The target is the phage tail tube protein GTA-gp10 from Thalassobaculum.

Target sequence: MTTKKATAPKTTPAAGHPLTLNGETVMLVPTARAMMDISQAFGGLVPAIQRVQAFDVNAVGGIIHIALGRPRTNAKMVEKTVAEVCAGDLTEATVAAAGYLSDAMSGKSEAQKPAA

Starting minibinder sequence: SSIKLKIAITDVIVAMYERMKAGKEFDEELWKKIKKKMKKFGVPDEIIKEFRKTLERILKENPGIDFNDFKDLKKLMKELMKFVEEVEKEEANN

Predicted starting complex, target first:
């Protein structure tokens, strides 16, 4: 070890996947609730990630909407998030959604560590 | 189905994007991350070697690829999914 980088690839689970929406940086951190909601909305996490892999902006925006905990009682609420995503850096949003889903499917969702 | 390989390749694209955004080169450090991610999903070493050859060929054939460009990333993902299809066909034939 010349320089023990620790190589602890352990970015704390709170690192998440950042993106900029409306000029504000938000963070997509996998949670069990968001994962369940995405699964219900898309018919499973596999269908969800497949649409992101196809660069489907409606899926990307919908996943981000759910990951941010935004209400989904009206289709226009989701449409607003899709519009925000499309008005910003769409590549950043797509990559963030892809990484978010991959983390969720690999079991990386940080159980809320009770730190307290 | 090889859903795990598809997920691994998604992680690879995320890793490449993050590295490019950090201003870092696509070098052996990146490749070590890619290999680690693919091994995590149970991808055999021979498939990882074939994947590396495929990725290097795509990048050589597309030297202007811009990982900040939505269209370029979409194209790259599409090409990498062809690799998944090839792996599936090879496994079915054997």
């Amino acid at each position: 070890m010349t320089t023990k980088k620790a190589t602890a690839p352990k970015t704390t689970p709170a690192a998440g996947h950042p993106l900029t929406l409306n000029g504000e940086t938000v963070m997509l951190v996998p949670t069990a609730r968001a994962m369940m909601d995405i699964s219900q909305a898309f018919g499973g996490l596999v269908p969800a990630i497949q649409r992101v892999q196809a660069f489907d902006v409606n899926a990307v925006g919908g996943i981000i909407h759910i990951a941010l905990g935004r209400p989904r009682t009206n289709a226009k609420m989701v449409e607003k998030t899709v519009a925000e995503v499309c008005a910003g850096d769409l590549t950043e949003a797509t990559v963030a959604a892809a990484g978010y889903l991959s983390d969720a499917m690999s079991g990386k969702s940080e159980a809320q560590k009770p730190a307290a | 189905s090889s859903i795990k390989l598809k997920i691994a390749i998604t992680d690879v694209i995320v890793a490449m994007y993050e590295r490019m955004k950090a201003g870092k080169e696509f070098d052996e450090e990146l490749w070590k991350k890619i290999k680690k991610k693919m091994k995590k999903f149970g991808v055999p070493d021979e498939i990882i070697k074939e994947f590396r050859k495929t990725l290097e060929r795509i990048l050589k054939e597309n030297p202007g690829i811009d990982f900040n460009d939505f269209k370029d990333l979409k194209k790259l993902m599409k090409e990498l999914m062809k690799f998944v299809e090839e792996v599936e066909k090879e496994e079915a034939n054997n």

The structures and effects on binding are all computed rather than measured, each verdict reflecting how favorably a predicted interface is judged.

## Step 1: V14Q

V14Q, in the binder's first helix, is predicted to be damaging relative to the starting design, our initial reference. The valine lies against target V95, A98 and G99, whereas the glutamine variant cannot be placed reliably on the target. That patch is small and nonpolar, and probably offers a longer, polar side chain little in return for shedding its water.

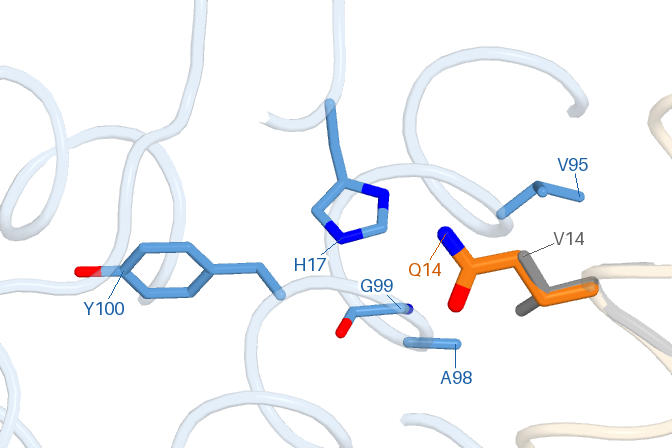
V14Q overlaid on the reference pose, with the old side chain in gray, the new one in orange, and target H17, V95, A98, G99 and Y100 in blue. Throughout, dashed lines are the polar contacts of just the one model drawn; some don't hold up in repeat predictions, and the text doesn't count them.

## Step 2: K74L

K74L, in binder helix 4, comes out behind in the prediction. The lysine rests against target F55, and with leucine the binding mode becomes uncertain. Leucine looks a natural partner for a phenyl ring, but lysine may suit this spot because it can lay its methylenes along the ring while keeping its charge in water.

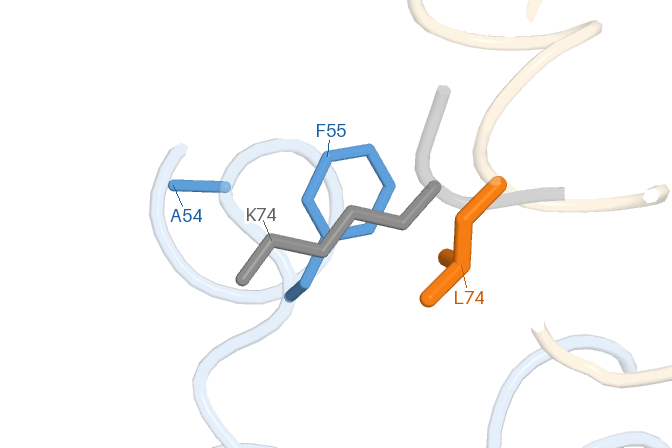
K74L beside target A54 and F55.

## Step 3: D11T

The helix 1 mutation D11T is expected to reduce affinity. The aspartate hydrogen-bonds to target S102, although it also sits near the negative charge of target D103. Threonine removes that repulsion, yet no well-defined complex emerges. Losing the aspartate's hydrogen bond could be responsible, as could putting a beta-branched residue into the helix.

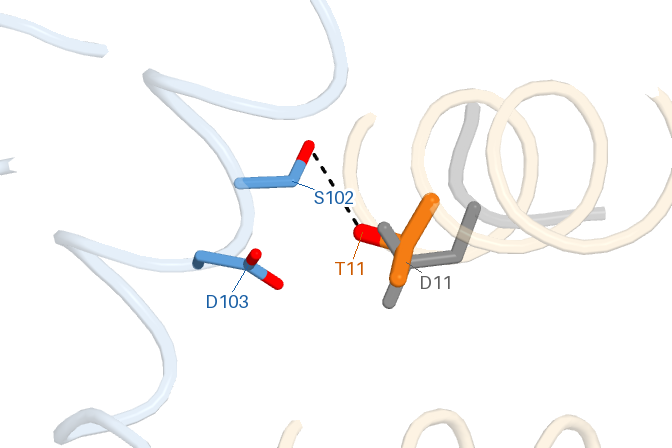
D11T with target S102 and D103.

## Step 4: Y17L

Further along helix 1, Y17L is predicted to be deleterious, so the starting design remains the reference. The tyrosine covers target T91 and V95, while the leucine variant finds no dependable position. Hydrophobicity alone seems insufficient here, and the reach and flat face of the ring may be what count.

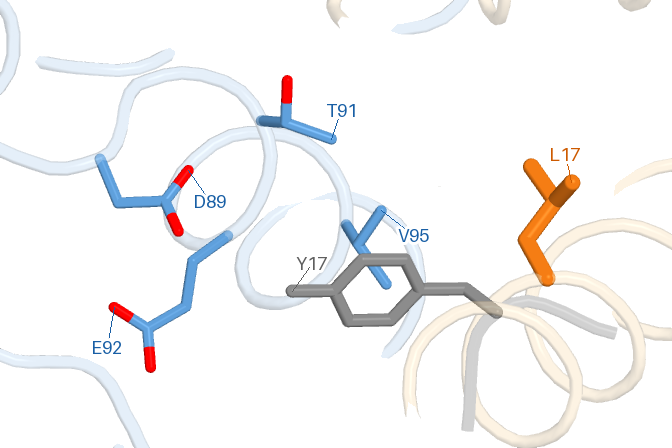
Y17L superimposed on the reference pose, with target D89, T91, E92 and V95.

## Step 5: K33I

With K33I, in helix 2, the design is expected to be a much stronger binder, and it becomes the reference. Neither lysine nor isoleucine makes a lasting contact with the target, so the contacts do not explain the gain. An indirect effect on the binder's own fold is possible, since this stretch is crowded with lysines.

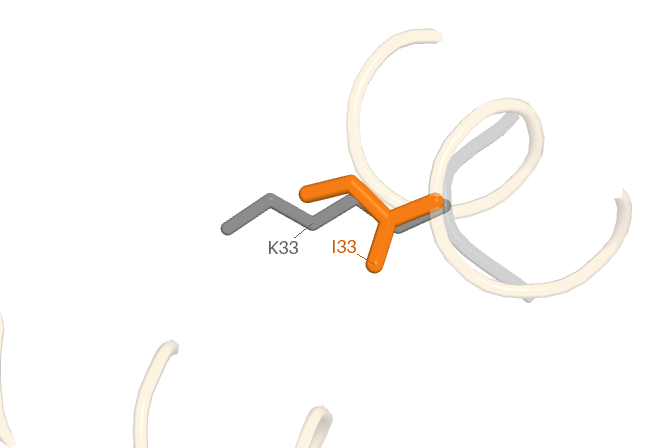
K33I, with no target residue near enough to be shown.

## Step 6: K40F

K40F, also in helix 2, falls far behind the new reference in the prediction. In that reference, the lysine lies close to target K108, so removing its charge might seem helpful. With phenylalanine, however, the binder has no convincing placement. A bulky nonpolar ring may cost more here than the repulsion between flexible lysines.

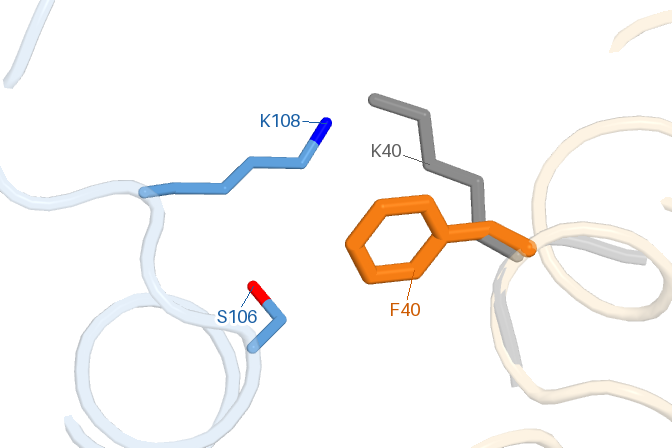
K40F laid over the reference pose, with target S106 and K108.

## Step 7: E18V

In helix 1, E18V is predicted to be strongly damaging. The glutamate only grazes target H17, and valine keeps no consistent contact at all. A salt bridge appears between binder K21 and target D89 without rescuing the design. Valine is probably too short to reach the histidine, and it is also a poorer helix former.

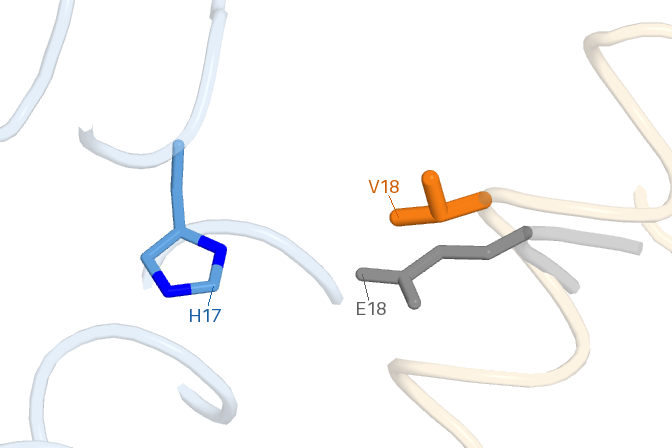
E18V near target H17.

## Step 8: L73F

L73F, in helix 4, is expected to reduce affinity sharply. The leucine contacts target F55, and phenylalanine extends this to target T91, T94 and V95. Elsewhere, binder I7 gains contact with target S102, while target T91 picks up packing from binder F70 and a backbone hydrogen bond from binder F67.

Against that, binder V14 loses target A98 and G99, and the backbone of binder N68 releases target T91. The larger ring seems to shift the binder out of its original seating, a reminder that added contacts need not mean a better fit.

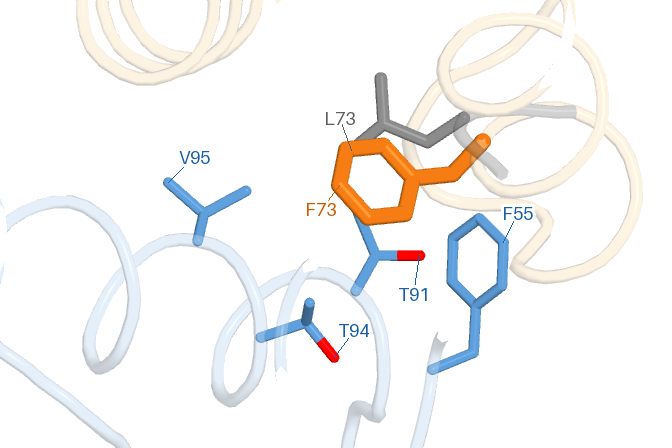
L73F among target F55, T91, T94 and V95.

## Step 9: Y17R

The prediction puts Y17R far behind the reference. Here the tyrosine leans on target V95, and with arginine the docking becomes unreliable. Arginine has length and leucine has hydrophobicity, but neither substitutes for tyrosine, which suggests that this helix 1 position depends on the aromatic ring.

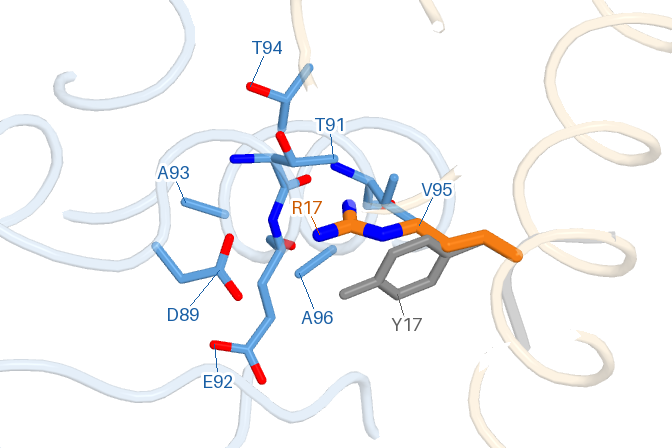
Y17R overlaid on the reference pose, with target D89 and T91 through A96.

## Step 10: F70L

F70L, in helix 4, is expected to give a weaker binder. The phenylalanine sits against target F55 and L90, and its backbone hydrogen-bonds to target T91. Leucine preserves all this and adds packing with target T91 and T94, but binder M77 loses touch with target Q53. The ring probably fills this hydrophobic site in a way that better positions the rest of the helix.

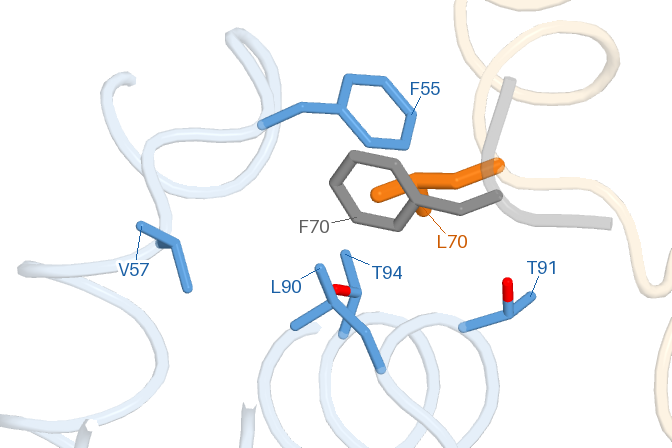
F70L with target F55, V57, L90, T91 and T94.

## Step 11: K40Y

Back in helix 2, K40Y is predicted to be highly deleterious, leaving K33I as the only mutation carried so far. Tyrosine removes the positive charge near target K108, settles against target S106 and hydrogen-bonds to that serine's backbone. These contacts look favorable and do not account for the loss. Together with K40F, the result suggests that aromatic side chains are unwelcome here.

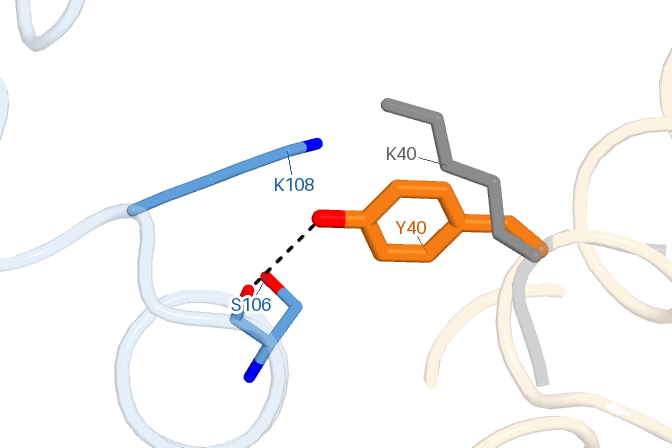
K40Y beside target S106 and K108.

## Step 12: E18R

E18R is expected to enhance affinity greatly, and it joins K33I in the reference. Where glutamate merely brushes target H17, arginine lies against the histidine and hydrogen-bonds to it. Earlier in the same helix, binder I7 gains contact with target S102. Arginine's long stem and hydrogen-bonding tip plausibly provide a grip on the histidine that neither glutamate nor the short valine achieves.

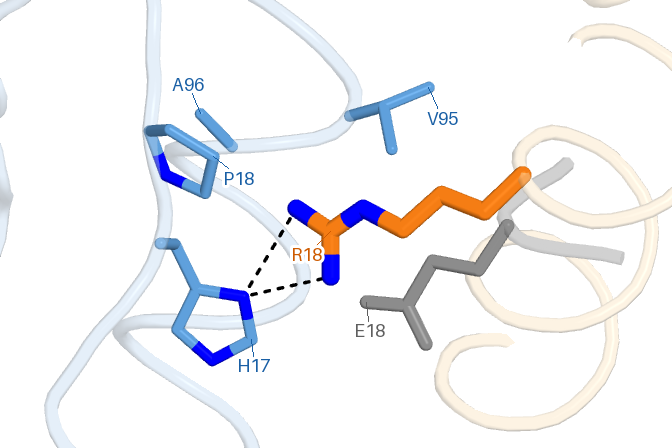
E18R with target H17, P18, V95 and A96.

## Step 13: F41Y

F41Y, in helix 2, is predicted to be neutral and is not kept. Either ring contacts target S106, and tyrosine adds a hydrogen bond to target S102. The new bond may simply repay the cost of taking the hydroxyl groups out of water.

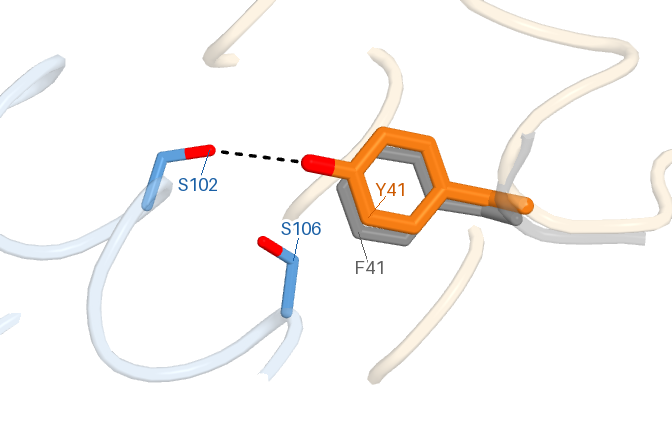
F41Y next to target S102 and S106.

## Step 14: D11S

D11S is predicted to be beneficial and enters the reference alongside K33I + E18R. By this stage the aspartate no longer hydrogen-bonds to target S102 but is still near the acidic target D103. Serine makes only glancing contact with S102, so relief of repulsion is the likelier explanation.

Threonine also removes the charge, yet comes out behind in the step 3 prediction. Serine is smaller and unbranched, and the aspartate it replaces has no bond to the target to lose. Because the backgrounds differ, these explanations cannot be separated.

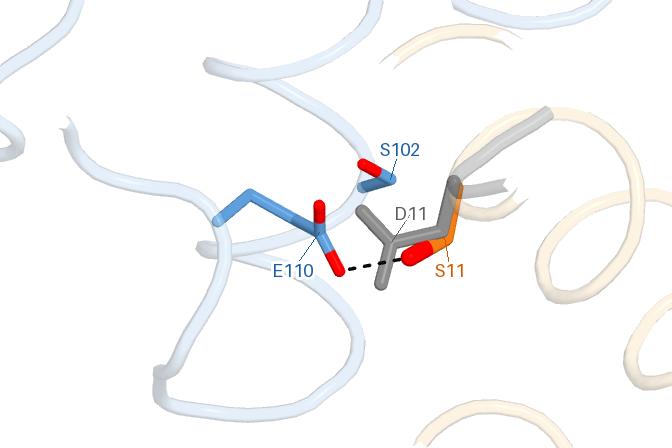
D11S with target S102 and E110.

## Step 15: K36S

K36S comes out level with the reference in the prediction and is set aside. Neither side chain engages the target in any sustained way. Set beside K33I, this suggests that removing a lysine from helix 2 is not enough in itself to help.

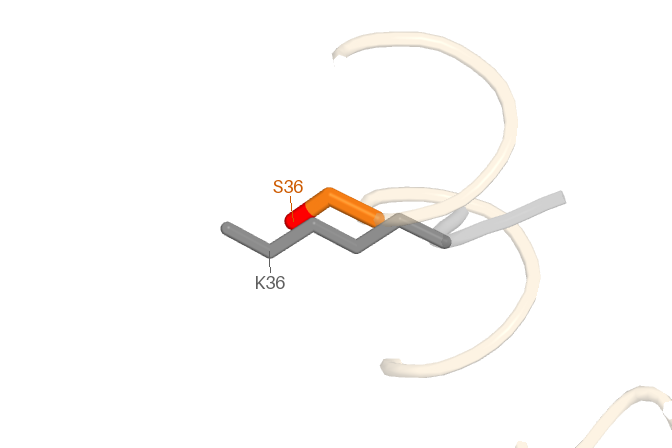
K36S, with no target residue within drawing range.

## Step 16: K6E

The charge reversal K6E, in helix 1, is predicted to be tolerated, with no real gain, and is not adopted. The lysine's backbone hydrogen bond to target Q53 gives way to a bond from glutamate to target Q50, while binder T10 gains contact with target I49. These exchanges appear roughly to cancel.

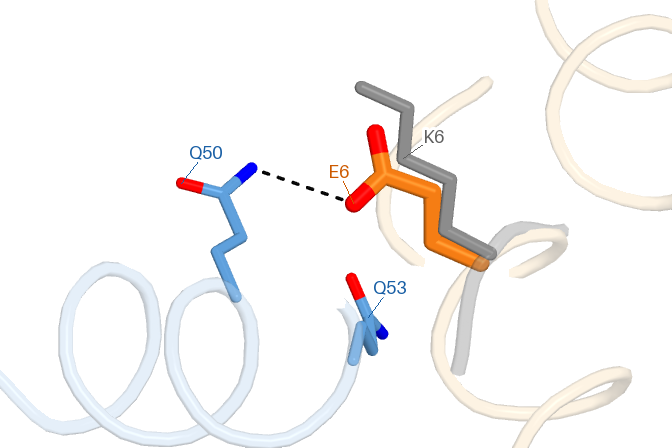
K6E beside target Q50 and Q53.

## Step 17: F70E

With F70E, affinity is expected to fall. Glutamate retains the contact with target F55 and the backbone bond to target T91, but gives up target L90. Binder K6 and N68 also lose their backbone bonds to target Q53 and T91, respectively, and binder M77 parts from target F55. A carboxylate probably suits this hydrophobic site poorly, and, as with leucine, replacing the ring disturbs contacts some distance away.

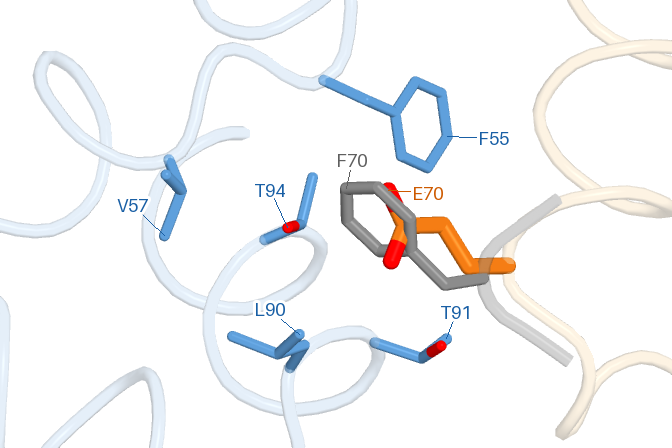
F70E among target F55, V57, L90, T91 and T94.

## Step 18: P44S

P44S, in the loop after helix 2, is predicted to be neutral, and the reference stands. Neither proline nor serine holds a persistent contact with the target. A salt bridge forms between binder K21 and target E92 with no evident benefit, perhaps because water screens such surface ion pairs.

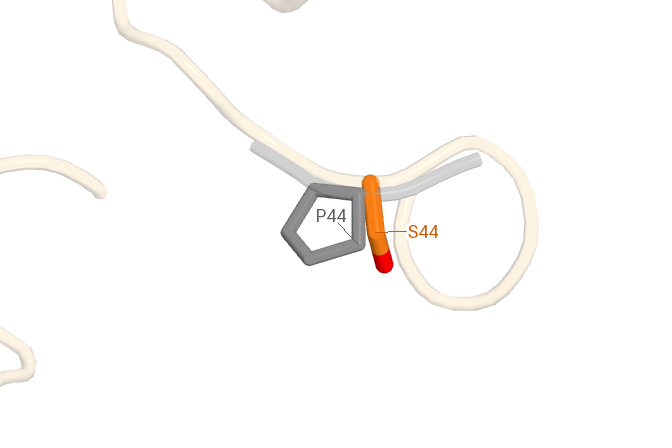
P44S, with no target residue close enough to appear.

## The final design

The best design overall carries D11S + E18R + K33I. It comes out far ahead of the start in the prediction, and its interface is modelled with confidence.

Final sequence: SSIKLKIAITSVIVAMYRRMKAGKEFDEELWKIIKKKMKKFGVPDEIIKEFRKTLERILKENPGIDFNDFKDLKKLMKELMKFVEEVEKEEANN

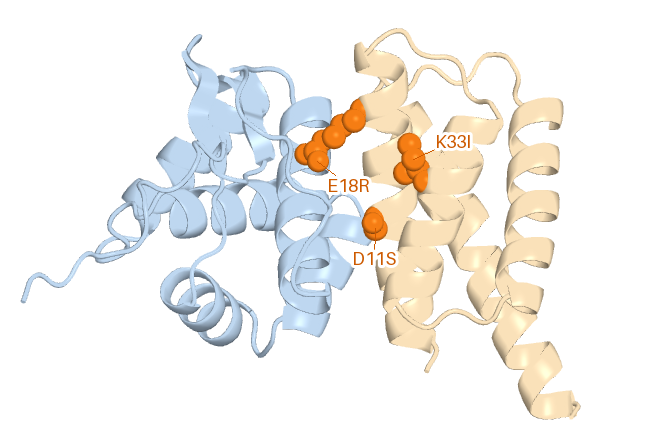
The final complex, with the target in pale blue, the binder in pale orange, and the side chains of D11S + E18R + K33I as orange spheres.

## What this target wants from a binder

The predictions favor an interface carried by binder helices 1 and 4. Helix 1 does best with a compact nonpolar V14 over target V95, A98 and G99, an aromatic Y17 against target T91 and V95, and a long hydrogen-bonding R18 reaching target H17. Near target D103, the small, uncharged S11 is preferred to aspartate, at least alongside the other retained mutations. Binder I3, I7 and T10 extend this face across target V46, I49, Q53 and M105, though their preferences are untested.

Helix 4 gathers F70, L73, K74 and M77 around target F55, while the backbones of binder N68 and F70 hold target T91. Here the predictions favor a phenyl ring at 70, leucine over a larger ring at 73, and lysine over leucine at 74. Away from the interface, they strongly favor isoleucine at binder position 33, for reasons the contacts do not reveal.

Binder positions 6, 36, 41 and 44 accept the mutations tried without predicted gain. The predictions argue against aromatics at 40 and 73, glutamine at 14, beta-branched residues at 11 and 18, and loss of the rings at 17 and 70, even where the replacement appears to make extra contacts.